Side-chain changes in a minibinder against dihydropteroate synthase

The target is dihydropteroate synthase from Prevotella sp. HJM029.

Target sequence: MQQAPHYDDVLREVILYLAEKIDRLHQMGAKDIITDPGFGFGKTLEHNYELMNHLEDFHQLDCPLLVGISRKSMIYKLLGGTPQTALNGTTVLHTISLMKGAHMLRVHDVKEAVEAKRMYLKMTQPSD

Starting binder, 77 residues: GIIIIEVDASLPEDEQQVQLLQGIAEAYARELSPYDDSEVSARKNDDGNNEVTVKRGRVRMKAVYPKIPIVVTRLPN

Computed backbone of the complex, before any changes:
């Protein structure tokens, strides 16, 4: 009989899974590997926000981080609405993802994602 | 830097995955061959996974989604 993962284990489970896959791919000669925490279906609302809250922990894998949260239920089930009304929440989570070091964003609304990136890069611009 | 890859919400998820792989492969190929146009081909490989190849000049980049993580490879000429 299968058990659902415990709420407080999801971050560890995802990181260990990715680490194992990365090691196998390196042994097979792969050089450029991109990791994705897998936000969305198959995870509870609490699981998704735990992953987001600790997004920076994925950098220990030493691979570029891809974040795909655009218009997903973690946004509209929290705020009320549908994928079509999730733009504002999507932009909030994109900005948080950038602040936590995401290297790539999978987006549906490119204009707003580019605007978030531009503002983030202006904020973090080196002073020299 | 930071790469933004647009996928079309009106497409089935499998086709959005192909768009994602294309965007990734093109980003890597553009870095190596910034002044050429992209030629794109997509297929299901022998494992049943989406595989996208982007060619720009003498550079060919392949992206494959083998169930996570995504693997990017520069192919020989």

Every structure and binding effect described here is computed, and none has been measured.

Mutant 1. Relative to the starting design, the first incumbent, Leu20Tyr is predicted to strongly disfavor complex formation. Leucine, in the binder's first helix, packs against target Leu66 and Arg106; tyrosine touches only Arg106. Binder Glu13 and Gln16 lose their salt bridge and hydrogen bond to that arginine, and binder Tyr28 leaves target Asp32. The ring is probably too bulky here.

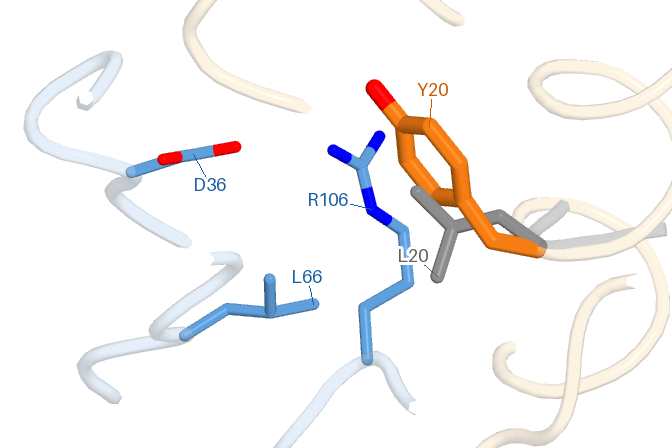
Leu20Tyr beside target Asp36, Leu66 and Arg106, with the old side chain gray, the new one orange and target residues blue. In every panel, a dashed line is a polar contact in that particular model; the description keeps to bonds found in a majority of the models.

Mutant 2. Next is Glu31Ala, and the predicted call is no appreciable effect on binding. Neither residue at this first-helix position makes steady contact with the target, which likely explains why the charge is dispensable. The incumbent stays.

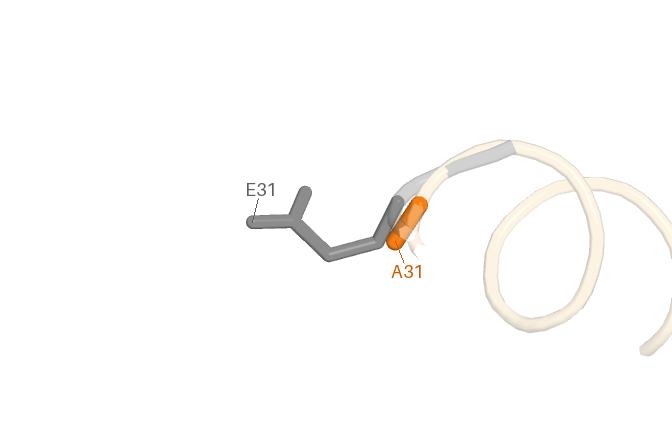
Glu31Ala, with no target residue near enough to draw.

Mutant 3. Applied to the incumbent, Glu6Asp is binding-neutral in the model. The shorter acid, on the binder's first strand, still rests against target Val110. Binder Gln16 loses its hydrogen bond to target Arg106 at no evident cost. The change is not kept.

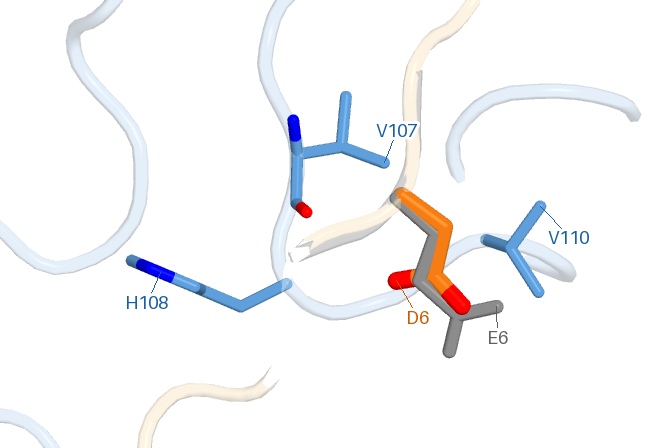
Glu6Asp with target Val107, His108 and Val110.

Mutant 4. Ile2Leu is expected to disfavor complex formation. This first-strand isoleucine packs against target Leu98, Lys117, Tyr120 and Leu121, with a backbone hydrogen bond to Lys117. Leucine keeps all of that and adds target His103, so the contacts do not explain the drop. Isoleucine's beta-branched shape may suit the strand better, and it stays.

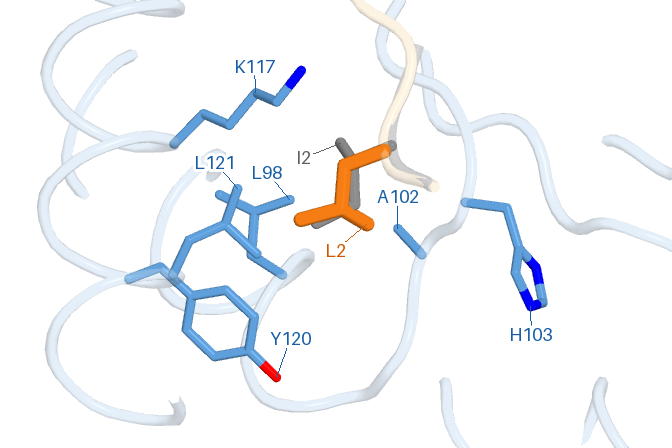
Ile2Leu among target Leu98, Ala102, His103, Lys117, Tyr120 and Leu121.

Mutant 5. For Ile3Asp, the prediction is essentially unchanged binding. Aspartate gives up packing on target Met104 but keeps the backbone hydrogen bonds to target His103 and Leu105. Binder Ile24 picks up Met104, while binder Ile2 loses target Leu121. Position 3 seems to contribute mainly through its backbone. The incumbent is retained.

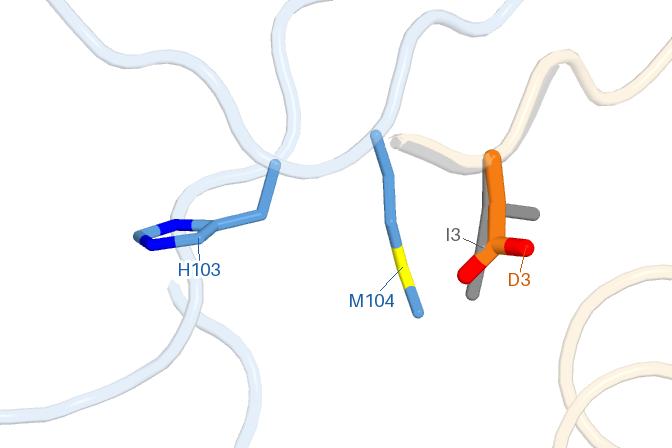
Ile3Asp next to target His103 and Met104.

Mutant 6. Ile68Phe favors binding in the model. The isoleucine, in a binder loop, only grazes target Tyr17, Leu18, Lys21 and Asp36. Phenylalanine settles against target Asp36, Gly38 and Phe41. A flat ring plausibly fits well over the glycine, which has no side chain, and beside another aromatic. This mutant becomes the incumbent.

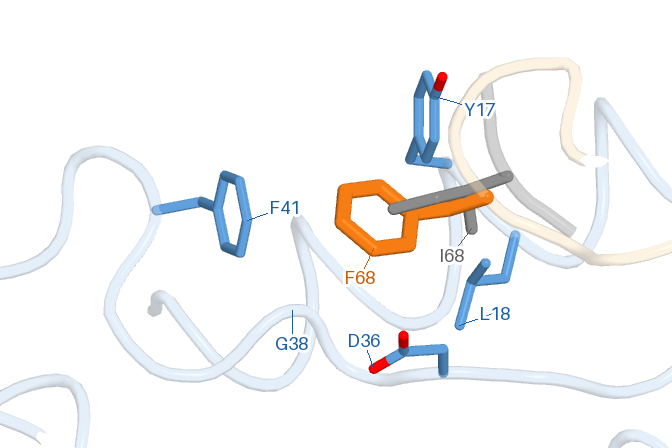
Ile68Phe with target Tyr17, Leu18, Asp36, Gly38 and Phe41.

Mutant 7. Against the new incumbent, Ala9His is computed to disfavor complex formation by a wide margin. Both residues pack on target His108 from the loop after the binder's first strand, so the contacts leave the loss unexplained. There may be too little room for a ring. Alanine stays.

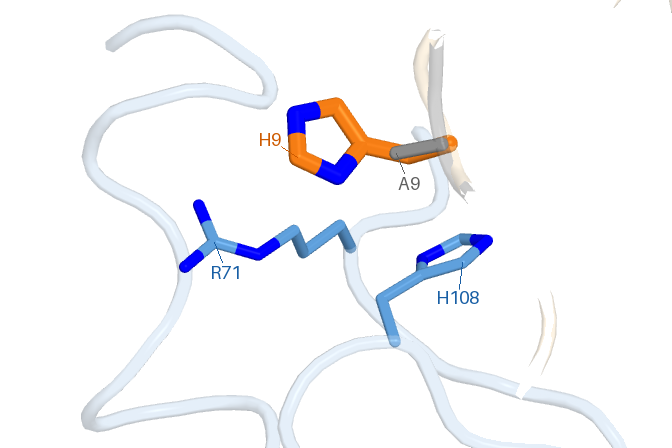
Ala9His near target Arg71 and His108.

Mutant 8. Leu20Met draws a predicted call of little or no change in binding. Like leucine, methionine packs against both target Leu66 and Arg106. Set beside the tyrosine result, this suggests that the site takes a medium-sized, nonaromatic hydrophobe. The incumbent holds.

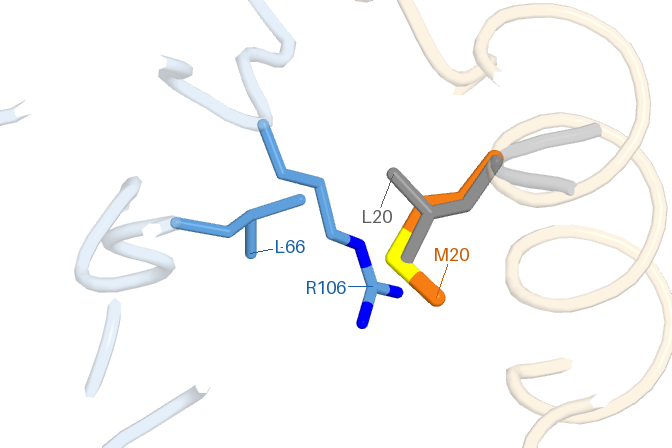
Leu20Met against target Leu66 and Arg106.

Mutant 9. Applied to the incumbent, Pro66Leu is predicted to favor binding. The binder's loop proline hardly reaches target Lys21. Leucine makes a backbone hydrogen bond with that residue and packs on target Leu25, and neighboring binder Lys67 gains contact with target Phe41. Removing proline's ring may free the loop to lie closer, while leucine adds hydrophobic surface. The incumbent now carries Ile68Phe + Pro66Leu.

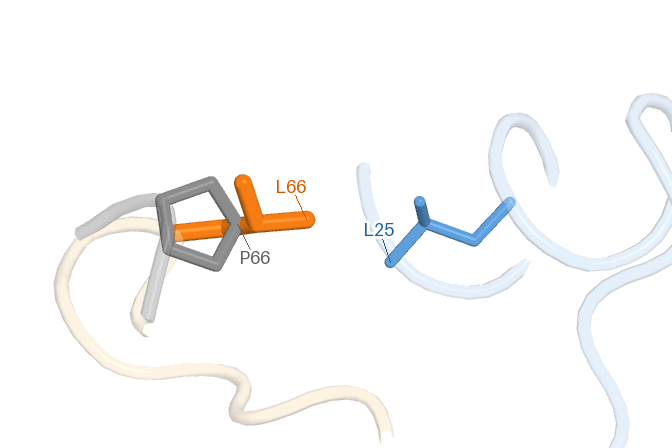
Pro66Leu beside target Leu25.

Mutant 10. On this background, Glu6Asp again seems to leave predicted complex formation unaffected. Either acid packs against target Val110, so side-chain length appears to matter little. Glutamate is retained.

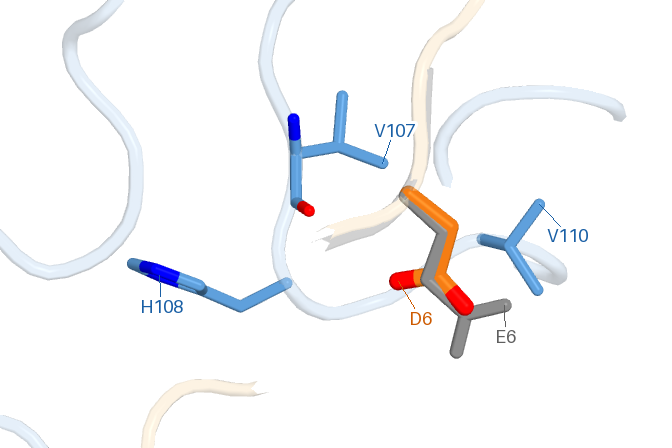
Glu6Asp, shown again with target Val107, His108 and Val110.

Mutant 11. With Val7Tyr, the predicted call is sharply reduced binding. Valine, just past the first strand, packs on target Arg106 and pairs its backbone with target Val107. Tyrosine preserves both and adds packing on target Val107 and His108. However, binder Glu13 loses its salt bridge to Arg106, and binder Gln16 loses its hydrogen bonds to Arg106 and His108. The ring probably crowds out these polar partners, and the change is dropped.

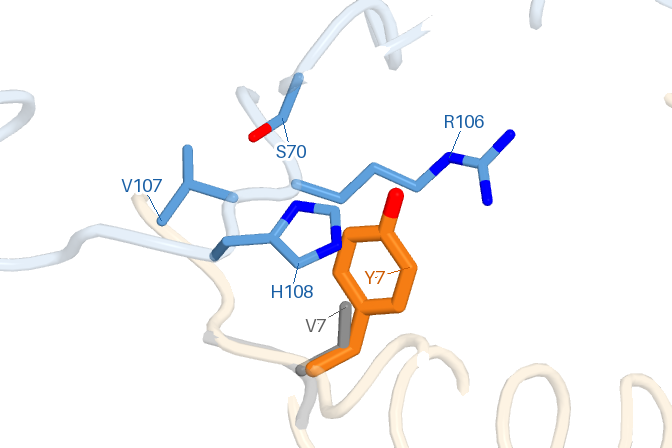
Val7Tyr with target Ser70, Arg106, Val107 and His108.

Mutant 12. Val72Glu strongly disfavors binding in the model. Valine, on the binder's fifth strand, makes a backbone hydrogen bond with target Asp32; glutamate has no steady contact, and the binder shifts position. Binder Ala9 and Gln16 part from target His108, and binder Tyr28 from Asp32. New contacts, including a salt bridge from binder Asp47 to target Arg24, do not compensate. The strand pairing may depend on valine's shape. The incumbent stands.

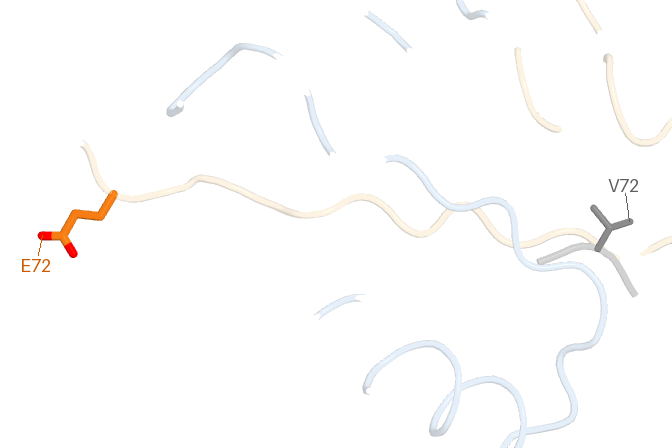
Val72Glu, with the old binder overlaid on the new pose and no target residue close enough to show.

Mutant 13. Relative to the incumbent, Leu66Trp is expected to leave complex formation about the same. Tryptophan keeps the binder loop's backbone hydrogen bond to target Lys21 and its packing on target Leu25, and also reaches target Met28. The site apparently has room for bulk without rewarding it. Leucine stays.

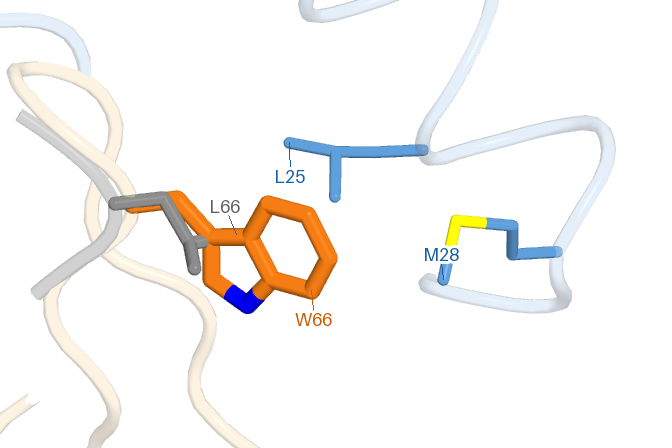
Binder Leu66Trp with target Leu25 and Met28.

Mutant 14. Next, Lys67Arg is predicted to do little to binding. Arginine retains this loop position's backbone hydrogen bond to target Tyr17 but loses the packing on target Phe41, which therefore seems a minor contact. The change is not carried forward.

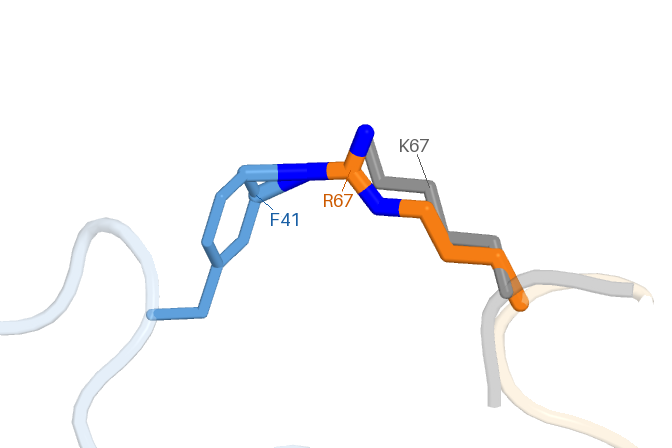
Lys67Arg near target Phe41.

Mutant 15. Applied to the incumbent, Ala9Gly is computed to be binding-neutral. Without the methyl group, the loop only brushes target His108, and binder Lys67 also loses target Phe41. Together with the histidine result, this suggests that being small matters more here than making contact. Alanine is kept.

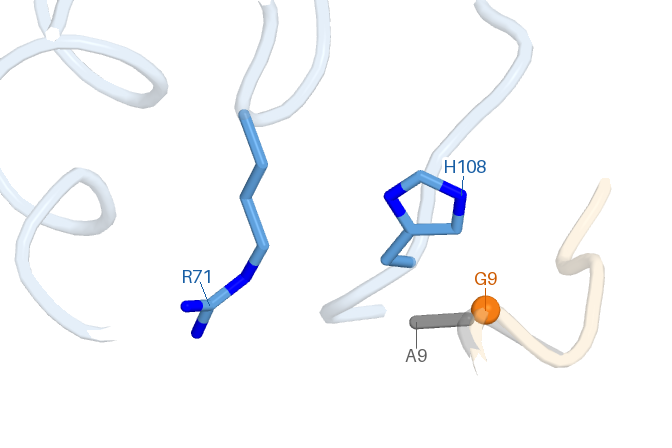
Ala9Gly near target Arg71 and His108.

Mutant 16. Val72His is predicted to disfavor complex formation heavily. The backbone bond to target Asp32 disappears, histidine finds no steady partner, and the binder moves. Binder Pro69 gains target Tyr17, but binder Tyr28 loses Asp32, binder Leu66 loses its bond to target Lys21, and binder Phe68 leaves target Asp36. Since glutamate fares similarly, negative charge alone is an unlikely cause; both replacements lack valine's hydrophobic, strand-favoring character. The incumbent stays.

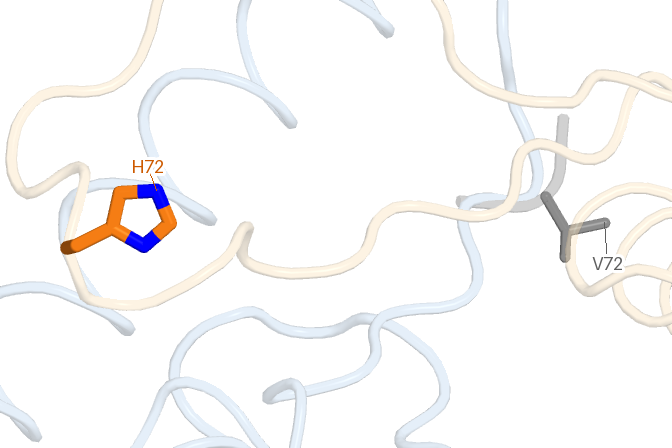
Val72His, with the old binder superposed on the new pose and no target residue within drawing range.

The best design overall is mutant 9, carrying Pro66Leu + Ile68Phe. It is predicted to bind better than the start, and its interface is modelled with confidence.

Final sequence: GIIIIEVDASLPEDEQQVQLLQGIAEAYARELSPYDDSEVSARKNDDGNNEVTVKRGRVRMKAVYLKFPIVVTRLPN

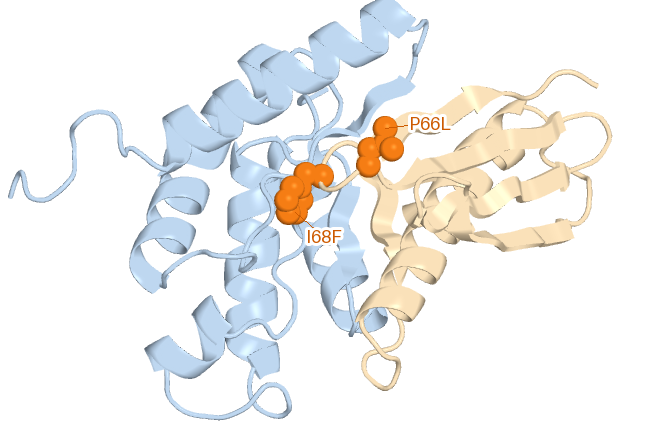
The final complex, with the target pale blue, the binder pale orange and the side chains that differ from the start as orange spheres.

For this target, the predictions favor a binder that pairs backbones at two sites: binder Ile3, Ile5 and Val7 with target His103, Leu105 and Val107, and binder Ile70 and Val72 with target Ile34 and Asp32. Isoleucine is preferred over leucine at binder position 2, and the untested Ile4 supplies further hydrophobic packing around target Val114 and Lys117. Near target Arg106 and His108, the favored binder residues are compact: valine at 7, alanine or glycine at 9, and leucine or methionine at 20, leaving room for the polar contacts of Glu13 and Gln16.

The predicted gains lie in the loop before the binder's fifth strand, with phenylalanine at 68 facing target Gly38 and Phe41, and leucine or tryptophan rather than proline at 66 facing target Leu25. Binder positions 3, 6, 31 and 67 tolerate the substitutions tried. The predictions argue against tyrosine at 7 or 20, histidine at 9, and glutamate or histidine at 72.